# Tuning a minibinder against the ribonuclease P protein

The starting design is a 67-residue helical minibinder that rests its first and third helices against the ribonuclease P protein component from Bacillota. Every structure and outcome here reflects a computed view of the interface rather than a laboratory measurement.

Target sequence: MKLYHSICENRDFRRLYTRGKSVVGRTLVTYAGRNREGCVRIGITTGKKVGNAVLRNRSRRIIREAFRTLAPRIKKGTDLIFVARTKTAYIKSTELLPEMEKQLRKIGVINFEKEG

Starting binder: MSEAARRKQLTTAALNMLDQLGASKKTVRKVKRYVRRASVRQIRALLLYLIDLFFKQQKEDEKGENQ

Structure prediction before any mutation:
């Protein structure tokens, strides 16, 4: 069973860019909105300013790795777009993780960890 | 959401999209001047236009990289 799926349709990206909540950080921008699918869906985008194909692919990997850690805690019915910035490729996923968590907490789409 | 909050949200998204497109500092300054006087409807139209450019750029980049 998958914890999340990919956003595939341009209209879903447009909706999130135009109607979603966003948080801008130095190494990451996040857009978030609700969906009717009852699952978590994510998209990852990189722009020309991020760099060449190698840097864009590295940025995507770093974002994916950080998100994999947080995915179990994302509220069901959430769509997310993560946008790489120029510095994203130059940090480790472990360095991106706290920034991503902070942005998701600010948006309000991440559950508390269970208390022991 | 208030109109001021929506204007701010759309403006932020448009500027972020310009950044993703690799827009020059000159172009960013021109857009900032435009959005200061633009209506919410005009900023949304600008954003939709920029998103379409971004999708076209992504397809061209993937095509070139795969060839």
């Amino acid at each position: 069973m998958k914890l999340y799926h990919s956003i595939c349709e341009n209209r879903d990206f447009r909706r999130l860019y135009t109607r979603g909540k966003s948080v801008v950080g130095r190494t990451l921008v996040t857009y978030a909105g609700r969906n009717r699918e009852g699952c978590v869906r994510i998209g990852i985008t990189t722009g020309k300013k991020v760099g060449n194909a190698v840097l864009r692919n590295r940025s995507r990997r770093i974002i994916r790795e950080a998100f994999r850690t947080l995915a179990p805690r994302i509220k069901k019915g959430t769509d997310l777009i993560f946008v790489a910035r120029t510095k994203t490729a130059y940090i480790k996923s472990t360095e991106l993780l706290p920034e991503m968590e902070k942005q998701l907490r600010k948006i309000g789409v991440i559950n508390f960890e269970k208390e022991g | 959401m208030s109109e001021a909050a929506r204007r701010k949200q759309l403006t932020t998204a448009a500027l972020n999209m310009l950044d993703q497109l690799g827009a020059s500092k000159k172009t960013v300054r021109k857009v900032k001047r435009y959005v200061r006087r633009a209506s919410v409807r005009q900023i949304r139209a600008l954003l939709l236009y920029l998103i379409d450019l971004f999708f076209k750029q992504q397809k061209e980049d993937e095509k070139g990289e795969n060839q």

Helix 1 crosses the target's strands near Tyr31 and Val83, while helix 3 lies along target Arg14, Tyr17 and Thr18 and reaches target Arg56. Each variant is compared with the parent sequence, the best design so far, and only improvements carry forward. Residues belong to the binder unless marked as the target's.

## 1. Positions 9 and 21

Is Gln9Asn with Leu21Gln predicted to bind more strongly than the parent sequence? No, more weakly. In helix 1, Gln9 hydrogen-bonds to the backbone of target Arg19 and Gly20, whereas asparagine, probably too short, holds no lasting contact. Position 21 only grazes the target either way, though it may share the blame.

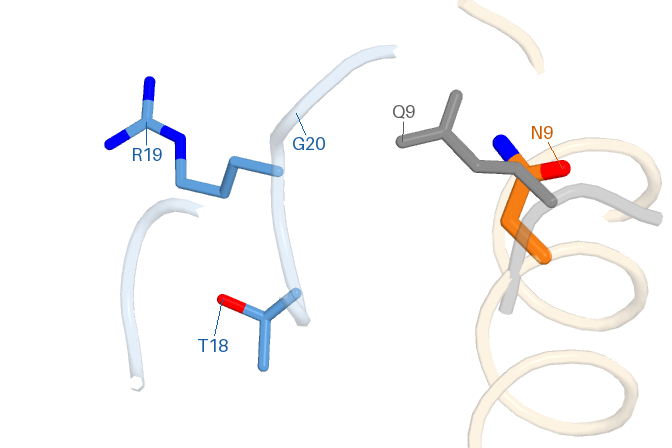
Gln9Asn beside target Arg19 and Gly20, with the old side chain gray, the new one orange and target residues blue. The close-ups each come from a single predicted structure, whose polar contacts are dashed; the text goes by what most predictions agree on, which may be fewer bonds.

## 2. Positions 47 and 51

Is predicted binding better, worse or the same with Leu47Val and Ile51Glu? Worse. Both helix 3 positions still touch the target, but Asp52 loses its salt bridge to target Arg14. Placing a charge where isoleucine lay against target Arg14 and Tyr17 may be costly, although neither mutation is tested alone.

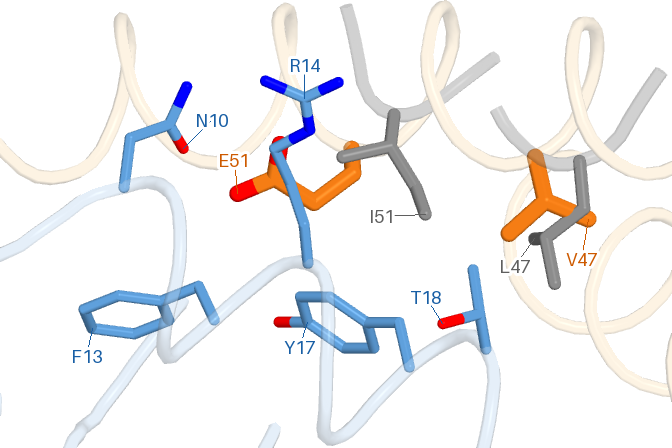
Leu47Val and Ile51Glu with target Arg14, Tyr17 and Thr18.

## 3. Positions 55 and 58

What is the expected outcome of Phe55Tyr with Gln58Val? Probably diminished binding. In the parent, Phe55 nestles against target Asn10, Phe13 and Arg14, and Gln58 hydrogen-bonds to target Thr46's backbone. The variant cannot be placed reliably, so its contacts offer no explanation.

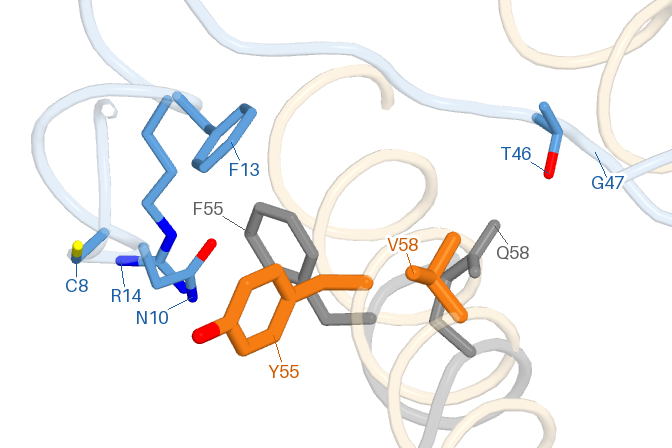
Phe55Tyr and Gln58Val with target Phe13, Arg14 and Thr46.

## 4. Position 54

Is the Phe54Leu variant a stronger predicted binder? No, about equivalent, so the parent stays. Leucine keeps phenylalanine's contact with target Thr45 and gives up target Thr46, suggesting that this helix 3 site tolerates a smaller hydrophobic side chain.

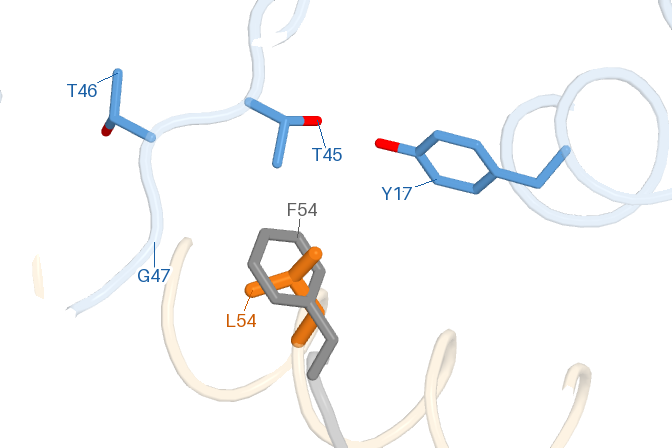
Phe54Leu with target Thr45 and Thr46.

## 5. Positions 22 and 54

Does Gly22Asp with Phe54Glu make modelled binding better, worse or the same? Better, and both carry forward. In the loop after helix 1, glycine hardly reached target Lys49, while aspartate settles against target Lys48 and Lys49, plausibly helped by their positive charge. Glu54 largely loses phenylalanine's packing, so Asp22 looks the likelier contributor, though the pair cannot prove it.

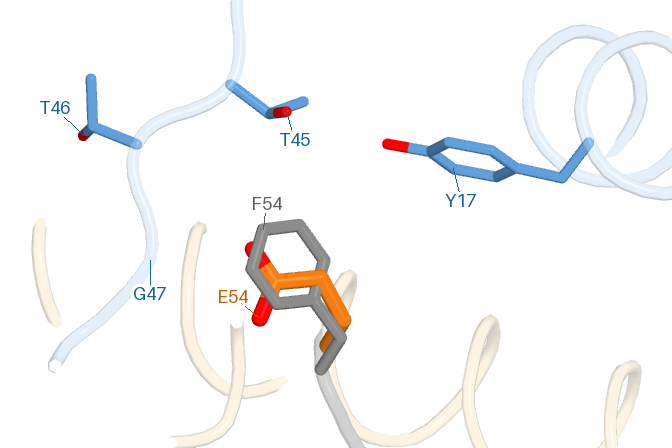
Phe54Glu with target Thr45, Thr46 and Gly47.

## 6. Position 48

What should we expect from Leu48Ala? Probably much weaker binding. From helix 3, leucine spans target Arg14 and Thr18, but alanine reaches only the arginine. The lost nonpolar coverage likely matters, and Gln58's hydrogen bond to target Thr46 disappears too.

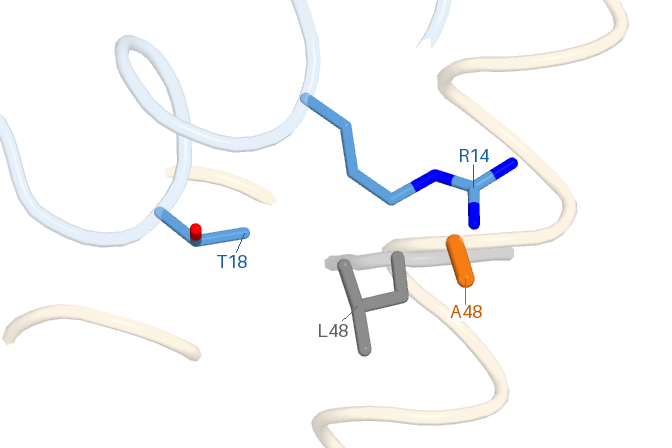
Leu48Ala with target Arg14 and Thr18.

## 7. Positions 19 and 22

Does Asp19Tyr with Asp22Glu strengthen predicted binding? No, it weakens it. Position 19 trades a salt bridge with target Lys49 for packing and a hydrogen bond with target Arg85. Glu22 keeps target Lys49 but loses target Lys48. Short acidic side chains may suit this basic patch better.

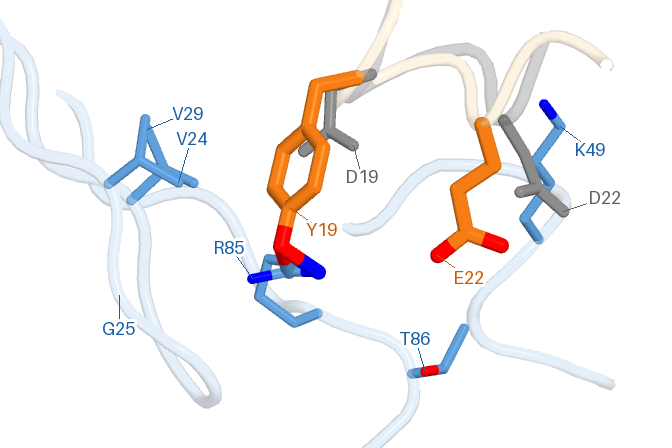
Asp19Tyr and Asp22Glu near target Lys49 and Arg85, with the old binder laid onto the new pose.

## 8. Position 17

Is Met17His predicted to be better, worse or the same? Worse. Both side chains lie against target Tyr17, but neighboring Asn16 loses its hydrogen bond to target Tyr31. Flexible, nonpolar methionine may fit here more easily than a polar ring.

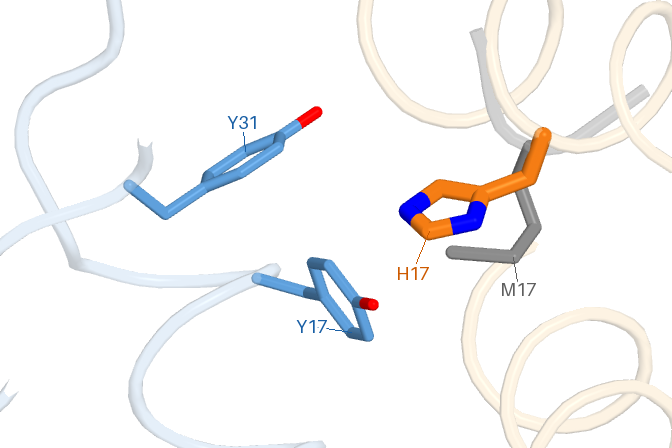
Met17His with target Tyr17 and Tyr31.

## 9. Position 20

What is the expected effect of Gln20Phe? Probably improved binding, so it joins the parent sequence. Glutamine's hydrogen bond to target Thr45 goes, but the ring extends the packing from target Val83 to target Val29 and Tyr31. The backbone bond to target Lys48 survives. This hydrophobic patch on the strands appears to reward an aromatic partner.

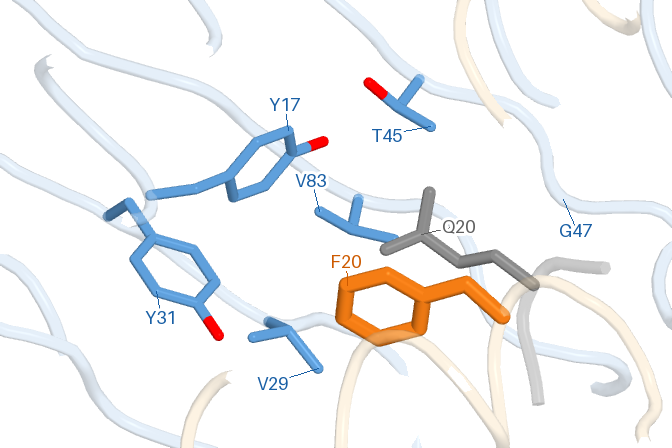
Gln20Phe with target Val29, Tyr31 and Val83.

## 10. Position 17 alongside Phe20

Is Met17His a stronger predicted binder now that Phe20 is present? No, far weaker. Histidine still meets target Tyr17, and Asn16 again loses its bond to target Tyr31. Gln9 also lets go of target Gly20, hinting at a disturbance along helix 1.

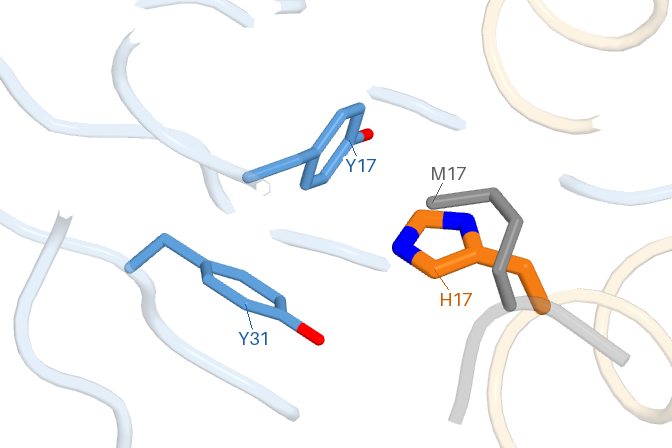
Met17His beside target Tyr17 and Tyr31.

## 11. Position 65

Does Glu65Ala leave computed binding better, worse or the same? Worse. Near the end of helix 3, glutamate forms salt bridges with target Arg56 and Arg60. Alanine merely brushes target Asn57, so lost charge pairing is the likely cause.

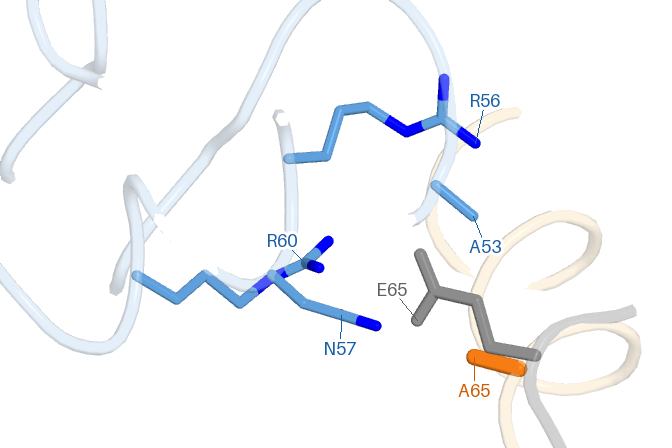
Glu65Ala with target Arg56, Asn57 and Arg60.

## 12. Position 9

What is Gln9Thr expected to do? Probably diminish binding greatly. Glutamine's hydrogen bond to target Gly20's backbone vanishes, with no stable contact replacing it. Like asparagine, threonine is polar but shorter, which suggests that reach matters here.

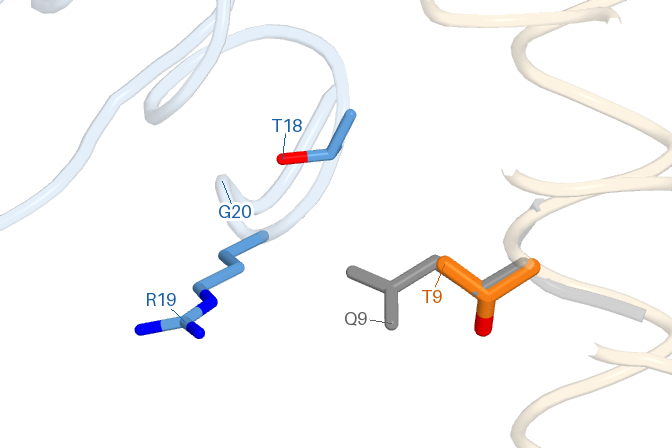
Gln9Thr with target Arg19 and Gly20.

## 13. Position 47

Is Leu47Gln predicted to bind more tightly? No, far more weakly. Leucine rests against target Thr18, a contact that a polar amide may serve poorly. That remains a guess, because the variant's placement is too uncertain to interpret.

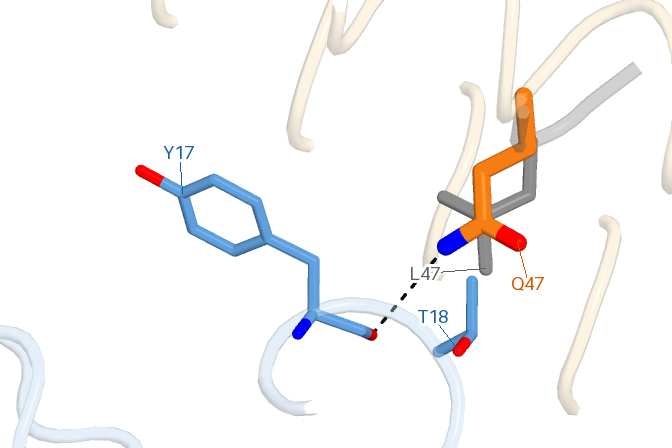
Leu47Gln with target Tyr17 and Thr18.

## 14. Position 13

Is modelled binding better, worse or the same with Ala13Ser? Far better, and the mutation is kept. Alanine only skims target Tyr17 and Tyr31. Serine hydrogen-bonds to the former's backbone and both bonds with and presses against the latter. Its small hydroxyl seems to satisfy nearby polar groups without crowding helix 1.

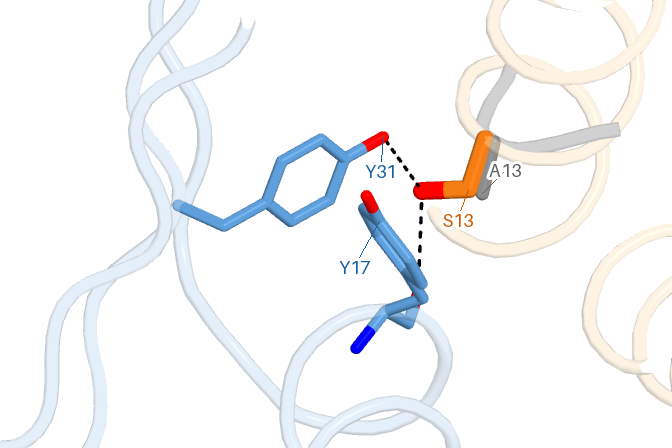
Ala13Ser with target Tyr17 and Tyr31.

## 15. Positions 52 and 54

What is the expected outcome of Asp52Asn with Glu54Phe? Probably improved binding, and both enter the parent sequence. Position 52 gives up its salt bridge to target Arg14 and hydrogen bond to target Asn10. However, the restored Phe54 lies against target Tyr17, Thr46 and Gly47, where glutamate made little contact, and that packing may outweigh any loss.

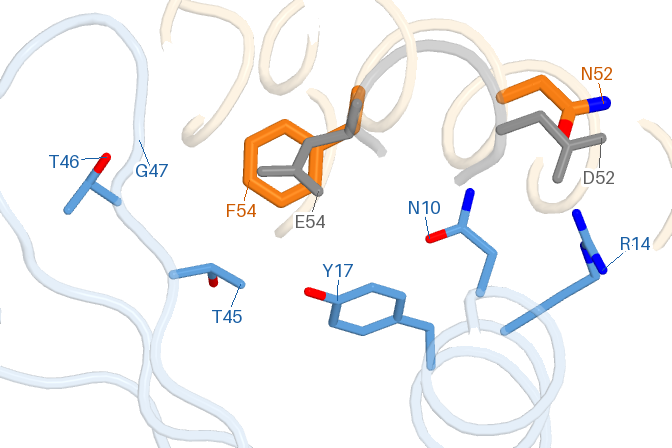
Asp52Asn and Glu54Phe with target Arg14, Tyr17 and Thr46.

## 16. Positions 13 and 20

Does Ser13Ala with Phe20Gln give a stronger predicted binder? No, a much weaker one. Serine's hydrogen bonds disappear, along with the ring's contacts to target Val29 and Tyr31. Asn16 also loses its bonds to target Ser22 and Tyr31. This agrees with the separate gains from Ser13 and Phe20.

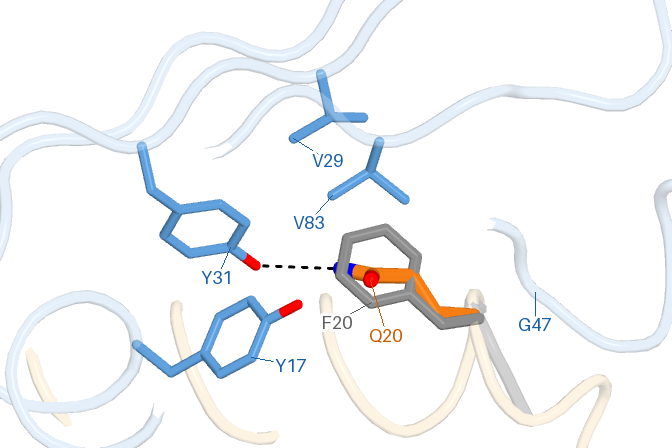
Phe20Gln with target Val29, Tyr31 and Val83.

## 17. Position 52

Is Asn52Asp better, worse or the same for predicted binding? About the same, so Asn52 stays. Aspartate restores the salt bridge to target Arg14 without evident benefit, perhaps because shedding water offsets the attraction. This points to Phe54 as the source of variant 15's gain.

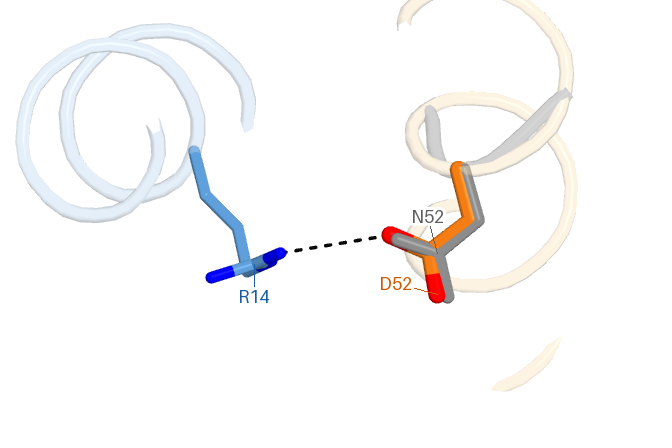
Asn52Asp with target Arg14.

## 18. Positions 20 and 22

What should we expect from Phe20Gln with Asp22Gly? Probably diminished binding. Glutamine gains hydrogen bonds to the backbone of target Gly47 and Ala84 but abandons target Val29 and Tyr31, while glycine scarcely reaches target Lys48 and Lys49. The new bonds apparently cannot repay the lost packing.

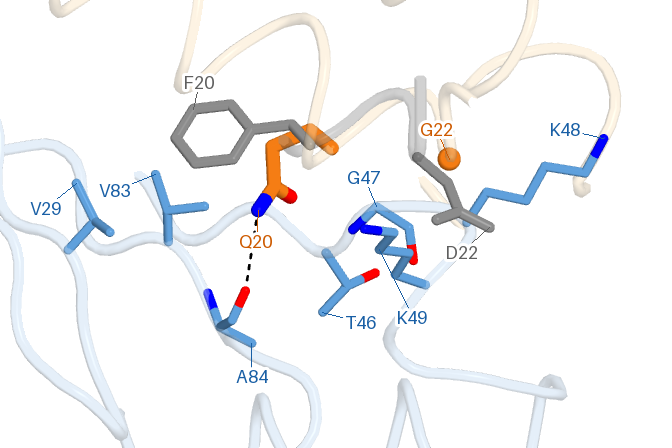
Phe20Gln and Asp22Gly with target Val29, Lys48, Lys49 and Val83.

## What this target wants

The best design is variant 15, which differs from the start by Ala13Ser, Gln20Phe, Gly22Asp and Asp52Asn. It is predicted to bind far better than the starting design, with a confidently modelled interface.

Final binder: MSEAARRKQLTTSALNMLDFLDASKKTVRKVKRYVRRASVRQIRALLLYLINLFFKQQKEDEKGENQ

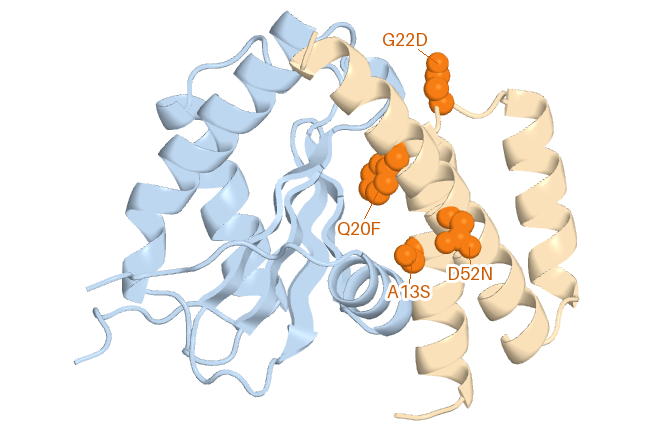
The final complex, with the target pale blue, the binder pale orange and side chains that differ from the start as orange spheres.

On helix 1, the predictions favor a small hydrogen-bonding side chain at position 13, between target Tyr17 and Tyr31, and an aromatic ring at 20, over target Val29, Tyr31 and Val83. They also prefer glutamine's reach at 9 and methionine over histidine at 17.

On helix 3, they favor leucines at 47 and 48, near target Arg14 and Thr18, a hydrophobic residue at 54, and glutamate at 65 facing target Arg56 and Arg60. Support for Asp19, Asp22, Ile51, Phe55 and Gln58 is less certain, since it comes from paired mutations.

The changes to avoid, by these predictions, are shortening Gln9, trimming Leu48, making Leu47 polar and removing Glu65's charge. Charge pairs need judging individually, however: position 52 does about as well without its salt bridge.